# Substitutions in a nanobody against a bacterial DUF493 domain-containing protein

The target, a bacterial DUF493 domain-containing protein: MEHRPAIDYPCLWLYKVIGCGEEELLAAISEILGETPYTLSHSNTSRSGKYLSLNLEVMVSSEEARNSFFATLREHSAVKMVL

The starting nanobody, numbered sequentially along the chain: EVQLVESGGGVVQPGGSLRLSCAASGFTDSIKLMYWYRQAAGIERELIASIFRSGTTKYVDSVKGRFTISRDNSENTMYLQMNSLRAEDTGLYYCTALVAYYSSSSGTYRNYWGQGTLVTVSS

Here is the predicted structure of the unmutated complex.
């Protein structure tokens, strides 16, 4: 029998957001997050190749908010993948 | 570390025009993106226009053809020319800048916001 730990909200959540164009990806994230504070980062060495991967850190207030950000990010045309 | 000062808001009749300015100061060398949000009473802030350091622009449908975002090449000042203004354009207009900070192995991005400039479109 496996016990799953509960997540205490609010908490800092990390999304990995992958897309092809830096400008379009940055604009998409700003649009989606709106007033919500966030931190973006990347490794300079990880920017080589066709795709850009950004680490998006967001203080999420609930599981619903967390899942909503994930879904909205994943559906945006500038975003190839969200992890 | 980056400060944004909006100006140019005011009262105008429907069909009129206004030009907003946003002056950036401080650590401005790595501004990647500047953009305008607006907020009407009782509504969440809405991104309406953006301009990248490259000069590329994007607009939401509700302002396309009426608003023009531009950037002064001498630097760090963004403009929003608003034409054919409507009552629904009334609101507080915020300037925003996305600034990149790089190290040898990584980079981070932060948004900075101005305090806003009020636009009122009324007859």
């Amino acid at each position: 029998m496996e016990h799953r730990p509960a997540i205490d909200y609010p908490c800092l959540w990390l999304y990995k957001v992958i897309g092809c164009g830096e400008e379009e990806l940055l604009a998409a994230i700003s649009e989606i997050l709106g007033e919500t504070p966030y931190t973006l980062s990347h490794s300079n060495t990880s920017r080589s190749g066709k795709y850009l991967s950004l680490n998006l850190e967001v203080m999420v207030s609930s599981e619903e908010a967390r899942n909503s950000f994930f879904a909205t990010l994943r559906e945006h045309s500038a975003v190839k993948m969200v992890l | 570390e980056v400060q944004l000062v909006e100006s140019g808001g005011g009262v105008v009749q429907p069909g009129g025009s206004l030009r907003l300015s946003c002056a950036a100061s401080g650590f401005t060398d790595s501004i990647k993106l500047m953009y305008w949000y607006r907020q009407a009473a009782g509504i969440e802030r809405e991104l309406i226009a953006s301009i990248f350091r490259s000069g590329t622009t994007k607009y939401v449908d509700s302002v396309k053809g009426r608003f023009t975002i531009s950037r002064d090449n001498s630097e760090n000042t963004m403009y929003l020319q608003m034409n054919s203004l409507r009552a629904e354009d009334t609101g507080l207009y915020y300037c925003t800048a996305l600034v990149a900070y790089y190290s040898s192995s990584s980079g981070t991005y932060r948004n900075y916001w101005g305090q806003g400039t009020l636009v009122t479109v009324s007859s």

All structures and binding effects here are computed rather than measured, and the predictions may be mistaken.

## S104M

For S104M, the predicted call is no difference from the starting design, which remains the baseline. The start has no reliably modelled binding position, so there are no old contacts to compare. In the variant, M104 in CDR3 forms a backbone hydrogen bond to target N44, an interaction that needs nothing from the methionine side chain.

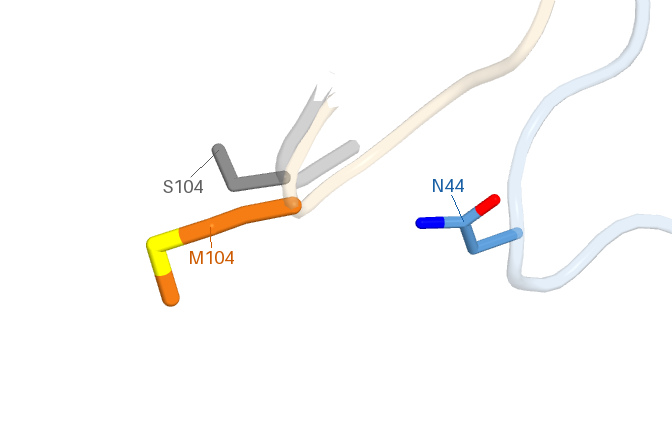
S104M beside target N44, with the old side chain in gray, the new one in orange and the target in blue. Each close-up shows one of several predicted models, with close polar atoms joined by dashes; the text counts only contacts that most of the models share.

## N111Q

The binder with N111Q is predicted to outbind the baseline, and takes its place. The complex can now be modelled with confidence, with Q111 in CDR3 just brushing target Y38. Glutamine's extra methylene may help it reach the ring, although so light a contact hardly explains the whole gain.

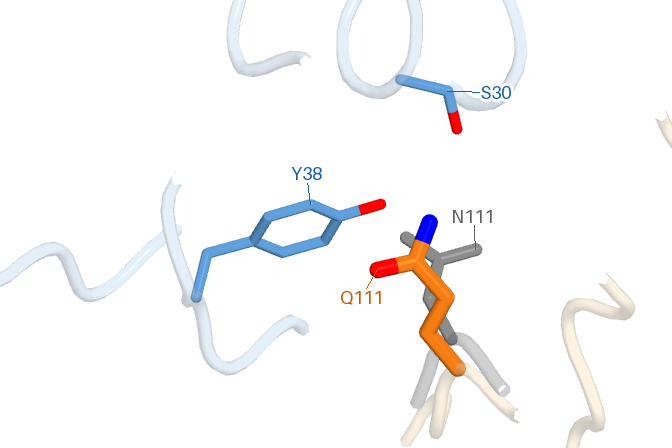
N111Q with target S30 and Y38.

## K32S

K32S renders the binder less potent in predicted binding. In the baseline, K32 in CDR1 forms a salt bridge with E22 on the target helix. Serine has neither the charge nor the reach for that pairing, which probably explains why the variant no longer settles into a dependable binding position.

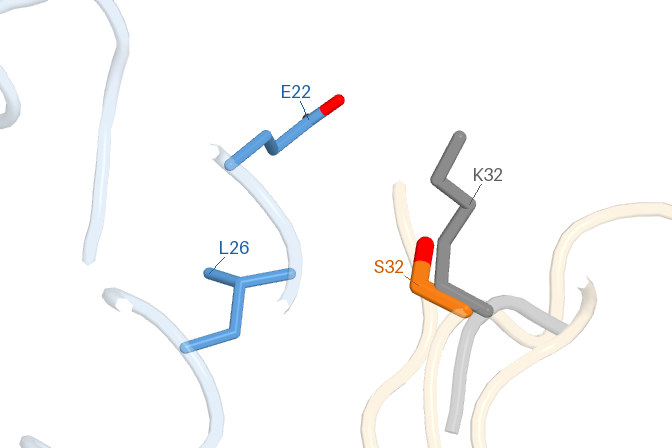
K32S with target E22 and L26.

## S54H

Predicted binding after S54H is about the same, so serine stays. S54 in CDR2 hydrogen-bonds to target E23, whereas histidine only grazes it. The bond apparently contributes little on balance, perhaps because water can satisfy the carboxylate just as well.

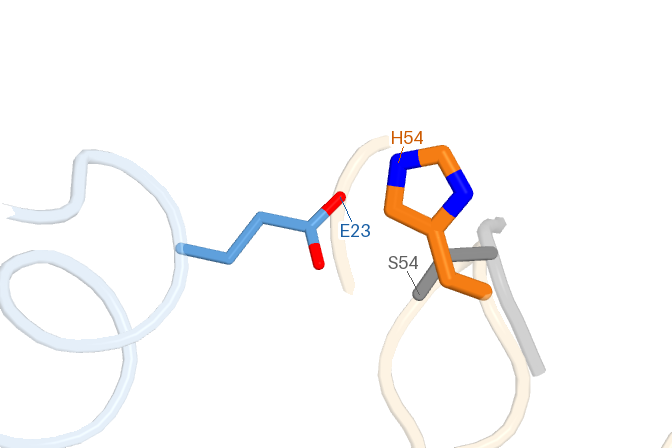
S54H beside target E23.

## G107T

Assessed for target binding, the G107T variant is predicted to bind far more strongly than the baseline, and it is carried forward. G107 in CDR3 already pairs its backbone with that of H42 on a target strand. Threonine preserves this bond, rests against H42 and adds a hydrogen bond to target N44. Replacing flexible glycine with a β-branched residue may also steady the extended conformation that strand pairing requires.

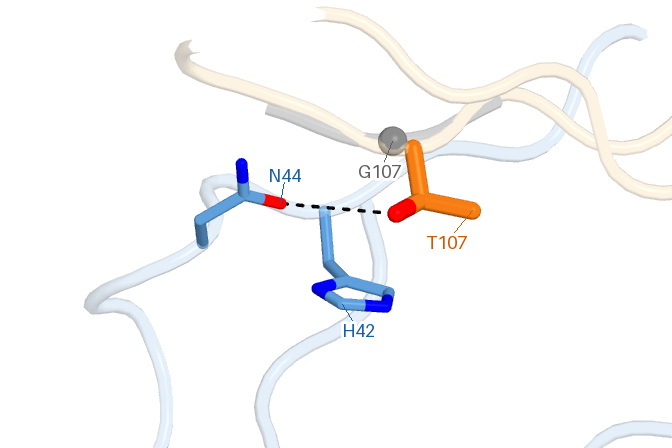
G107T with target H42 and N44.

## L33M+T107L

For L33M+T107L, the predicted call is far worse. In the baseline, L33 in CDR1 sits against target L26 and A27, while binder T107 engages target H42 and N44. The variant cannot be placed on the target with any confidence. Methionine may fit the helix less snugly, and leucine lacks threonine's hydroxyl and β-branch, but this pair does not separate the effects.

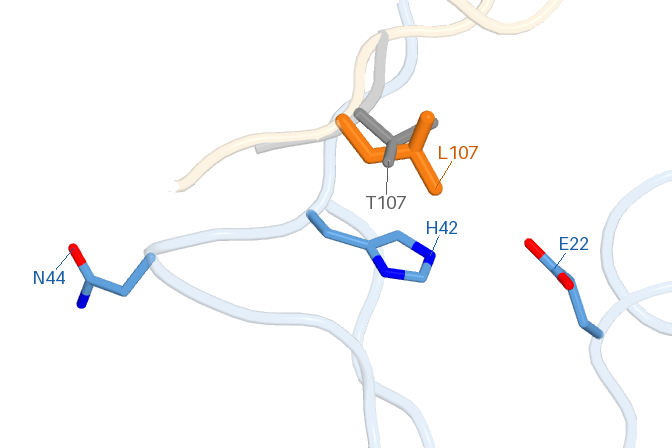
T107L with target E22, H42 and N44.

## V99I

The binder with V99I is expected to match the baseline, which stays unchanged. Neither valine nor isoleucine at this CDR3 position makes lasting contact with the target, so the added carbon presumably has nothing to gain there.

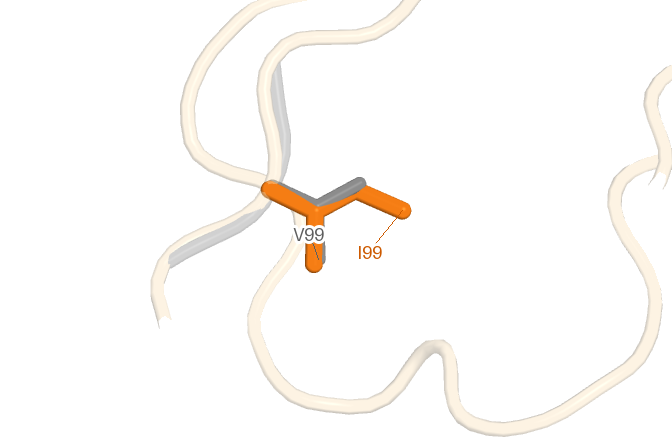
V99I, with no target residue near enough to be drawn.

## S105I

S105I renders the binder neither more nor less potent in predicted binding, and is not kept. Both residues at this CDR3 position make the same main-chain hydrogen bond with the backbone of target N44. That would explain why a small polar side chain and a larger hydrophobic one serve about equally well.

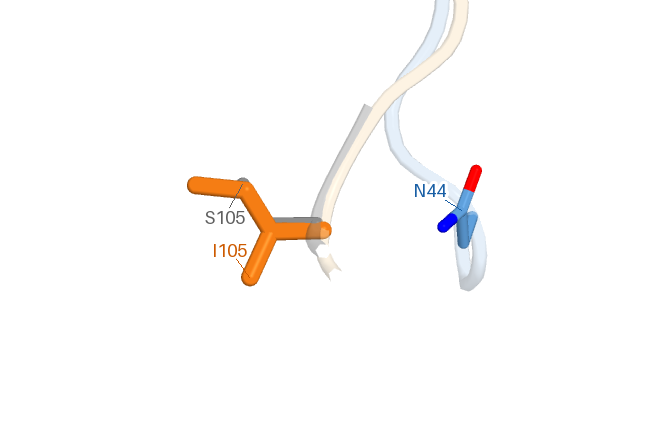
S105I beside target N44.

## F52H+K58N

Predicted binding after F52H+K58N is weaker. In CDR2, F52 lies against target E23 and A27, and the smaller, more polar histidine retains only the E23 contact. Binder K58 lightly touches target E24, while asparagine makes no persistent contact. Reduced packing on the helix and the loss of a positive charge near an acidic surface are both plausible causes.

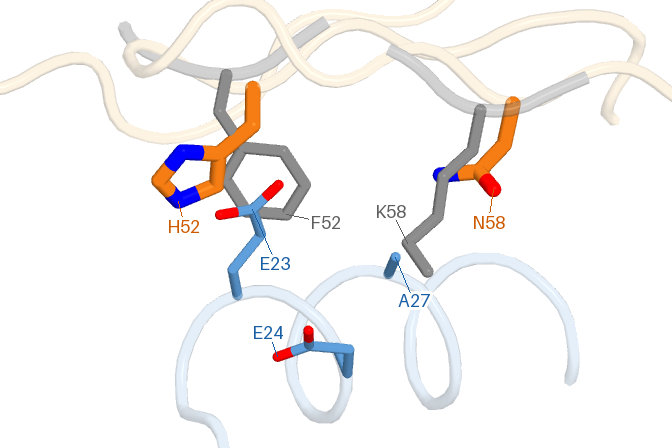
F52H+K58N with target E23, E24 and A27.

## Y109V

In the model, the Y109V variant binds the target far less strongly than the baseline. Y109 in CDR3 ties the target's helix and strand together: it hydrogen-bonds to E22 and H42, nestles against L26, L40 and H42, and pairs with the backbone of L40. With valine, no convincing binding position emerges. A short aliphatic side chain presumably cannot replace either the ring's broad surface or the hydroxyl at its tip.

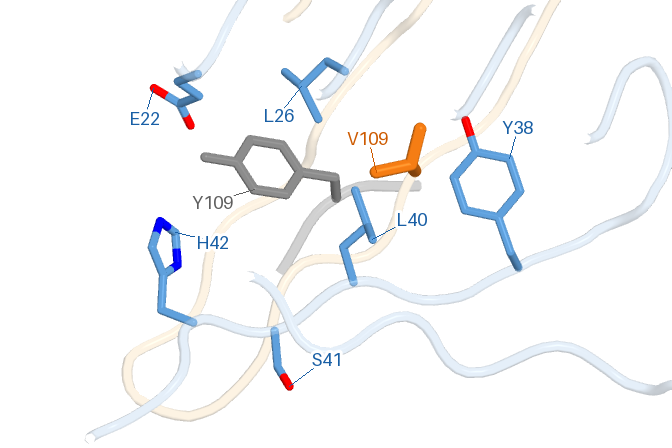
Y109V with target E22, L26, Y38, L40, S41 and H42.

## Q111K

For Q111K, the predicted call is no difference, and glutamine stays. In the current baseline Q111 leans on target Y38. Lysine does likewise and adds a hydrogen bond to the backbone of target G34, without evident benefit. What the two share is a side chain long enough to lie along the ring, which may matter more than the terminal group.

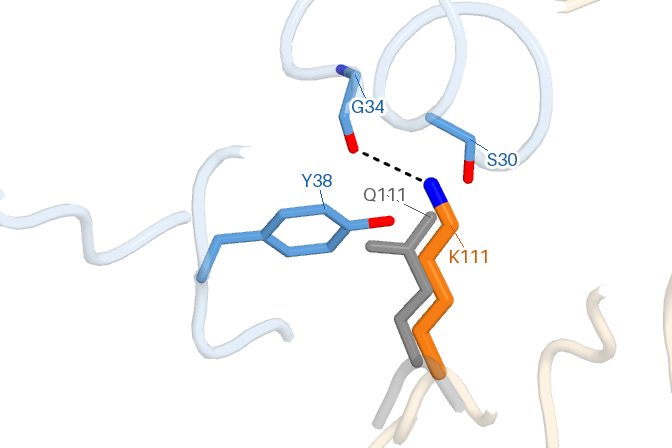
Q111K with target S30, G34 and Y38.

## T107L+T108A

The binder with T107L+T108A is predicted to underperform the baseline by a wide margin. L107 keeps the backbone bond and packing with target H42 but loses the hydrogen bond to target N44. Binder S103, S104 and S105 also lose their backbone bonds to N44. Meanwhile, binder position 108 exchanges glancing contacts with target T39, L40 and S41 for packing against S41.

The CDR3 loop seems to loosen around target N44. T107L is the natural suspect, since both variants containing it fare badly, but it has not been tested alone.

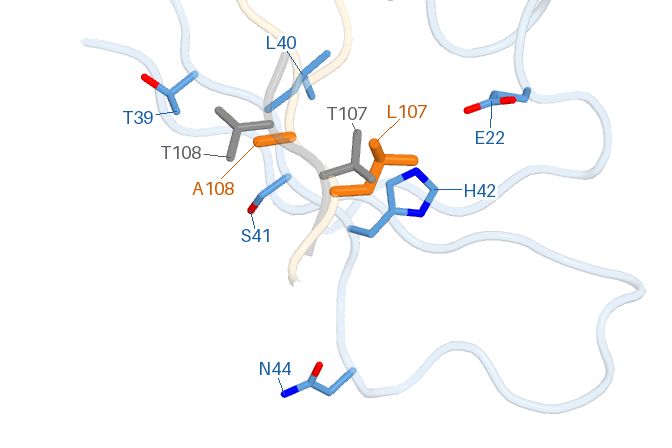
T107L+T108A with target E22, T39, L40, S41, H42 and N44.

## F52Y+S105T

F52Y+S105T renders the binder more potent in predicted binding, and both substitutions join the baseline. Y52 keeps phenylalanine's packing against target E23 and A27 and adds a hydrogen bond to target E31. T105 simply retains the backbone pairing with target N44.

The surrounding interface adjusts too. Binder Y35 now packs against and hydrogen-bonds to target E31, and binder Q111 gains a hydrogen bond to target Y38, while binder Y37 releases the backbone of target S30. The new network around E31 points to the Y52 hydroxyl as the likelier contributor, though the pair does not isolate it.

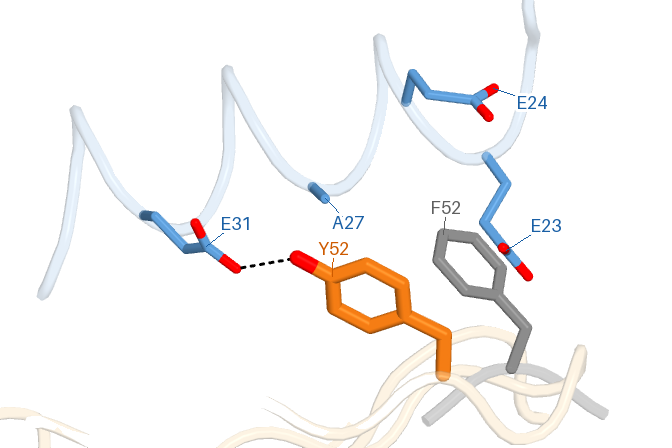
F52Y with target E23, E24, A27 and E31.

## L33V

Predicted binding after L33V is much weaker. Leucine reaches target L26 and A27, whereas the shorter valine has no stable contact. Binder K32 also loses its packing against target L26, and binder Y35 lets go of target E31, although the bond from binder Y37 to the target S30 backbone returns. Leucine's length appears to seat CDR1 on the helix in a way that hydrophobicity alone cannot.

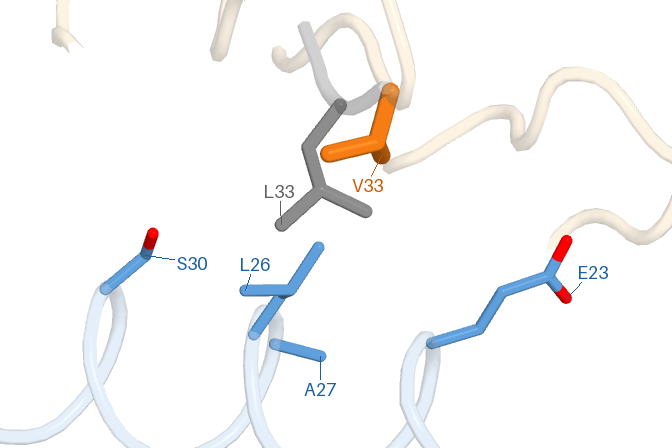
L33V with target E23, L26, A27 and S30.

## R53K

The R53K variant is computed to bind the target about as strongly as the baseline, so arginine stays. Either residue at this CDR2 position only skims target E23. The exchange preserves the positive charge, and there seems to be little else to disturb.

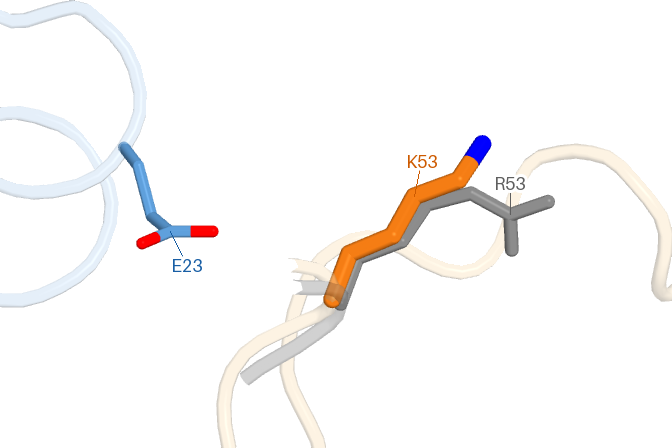
R53K beside target E23.

## Y109T+Q111H

For Y109T+Q111H, the predicted call is far worse. T109 retains contact with target L26 and the backbone bond to L40, but loses the hydrogen bonds to target E22 and H42 and the packing against L40 and H42. H111 still rests on target Y38, without glutamine's hydrogen bond. Farther away, binder Y35 and Y52 disengage from target E31. Given the Y109V result, removing that tyrosine could account for much of the drop, and the share due to Q111H is unresolved.

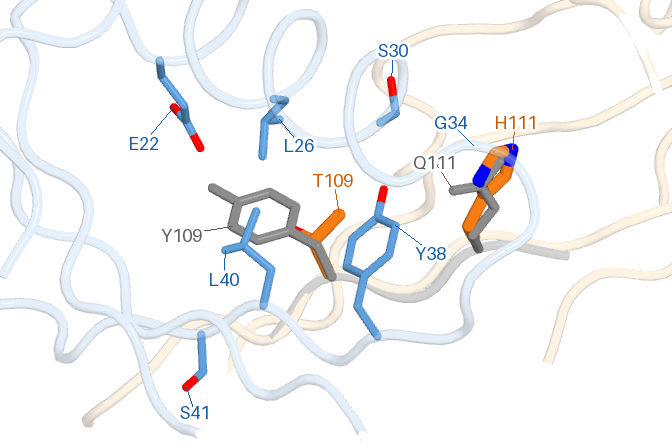
Y109T+Q111H with target E22, L26, S30, G34, Y38, L40 and S41.

## T56N+Q111T

The binder with T56N+Q111T is expected to underperform the baseline. In CDR2, T56N gives up a faint contact with target E23. Q111T reduces hydrogen bonding and packing with target Y38 to a passing touch. Binder Y35 and Y52 again release target E31 as binder Y37 regains the target S30 backbone. Shortening residue 111 looks the likelier cause, consistent with glutamine's advantage over asparagine, but T56N may contribute.

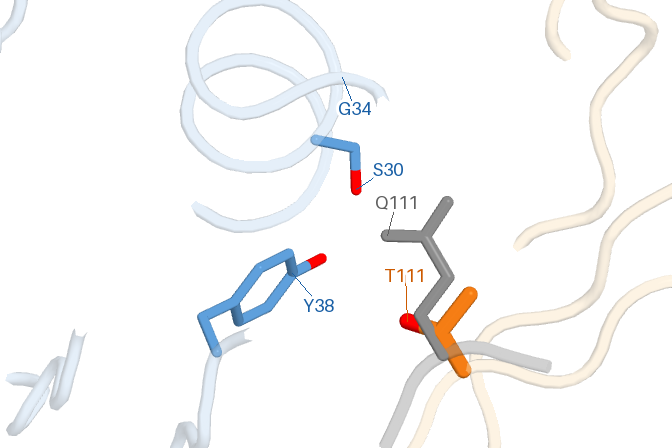
Q111T with target S30, G34 and Y38.

## Y35S

Y35S renders the binder less potent in modelled binding. Y35 in CDR1 both packs against and hydrogen-bonds to target S30 and E31, and serine sustains none of this. Binder L33 also loses target L26, and binder Y52 its bond to E31, while binder Y37 returns to the S30 backbone. A hydroxyl here appears useful only with a ring to carry it out to the helix.

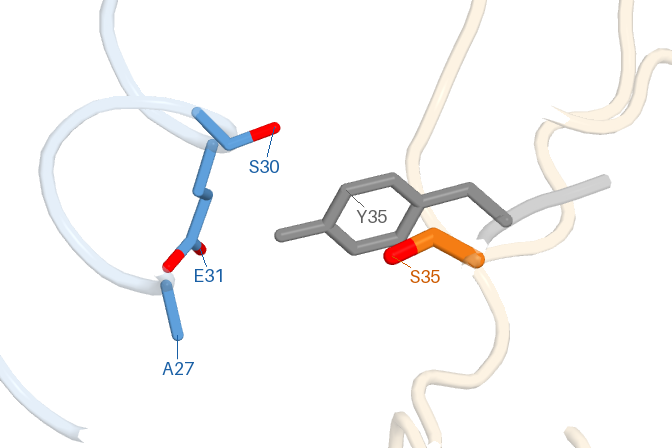
Y35S with target A27, S30 and E31.

## Y35R+S106H

Assessed for target binding, the Y35R+S106H variant is predicted to bind far less strongly than the baseline. R35 hydrogen-bonds to target S30 and the A27 backbone, but lacks tyrosine's packing and its bond to target E31. In CDR3, S106H trades a backbone bond to target N44 for packing against target H42 and S43. As with Y35S, binder L33 loses target L26 and binder Y52 loses its bond to E31. The new contacts seem poor compensation, though the loss cannot be divided between the substitutions.

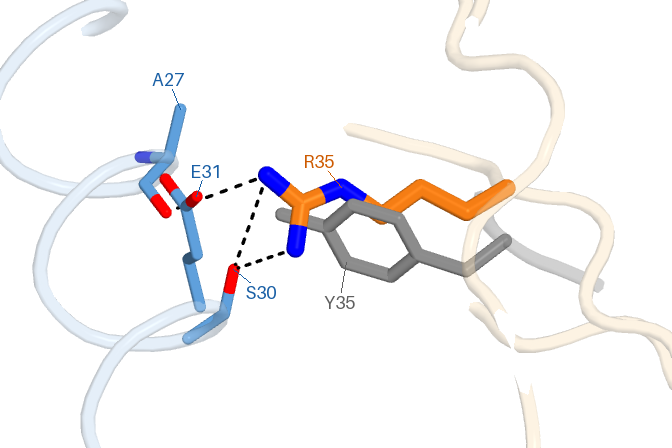
Y35R with target A27, S30 and E31.

## F52Y+S105T+G107T+N111Q

The best design overall carries F52Y+S105T+G107T+N111Q. It is predicted to bind far better than the start, with a confidently modelled interface.

Its sequence is: EVQLVESGGGVVQPGGSLRLSCAASGFTDSIKLMYWYRQAAGIERELIASIYRSGTTKYVDSVKGRFTISRDNSENTMYLQMNSLRAEDTGLYYCTALVAYYSSTSTTYRQYWGQGTLVTVSS

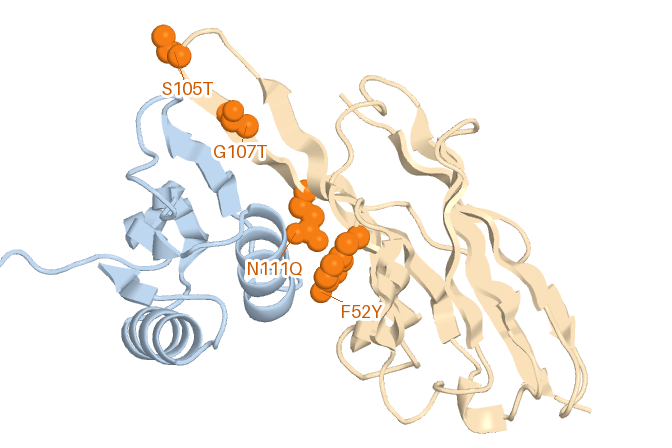
The whole final complex, with the target in pale blue, the binder in pale orange and the side chains that differ from the start as orange spheres.

## What this target wants from a binder

The predictions favor a binder that holds the target's acidic helix and the neighboring strand together. On the helix, they favor a positive side chain at binder position 32 for target E22, and leucine at 33 for the hydrophobic patch of target L26 and A27. Tyrosines at binder positions 35 and 52 combine ring packing with hydrogen bonds to target E31. Framework R45 and W113 meet target E35, framework L47 meets target E31, and L98 in CDR3 touches target L26 and Y38, though no variant tests these.

Along the strand, the predictions favor tyrosine at binder position 109 as the central anchor and threonine at 107 against target H42. The threonine's bond to target N44 is not evident in the final model, so packing and backbone shape may be its more lasting contribution. A long polar side chain at binder position 111, glutamine or lysine, suits target Y38. Binder residues 103 to 106 hold target N44 through backbone bonds.

The single substitutions tried at binder positions 53, 54, 99, 104 and 105 make little predicted difference. The changes to avoid are removing the charge at 32, shortening the side chain at 33 and replacing the tyrosine at 35 or 109. Short residues at 111 also look unfavorable, as do leucine at 107 and histidine at 52, although those last two appear only in paired substitutions.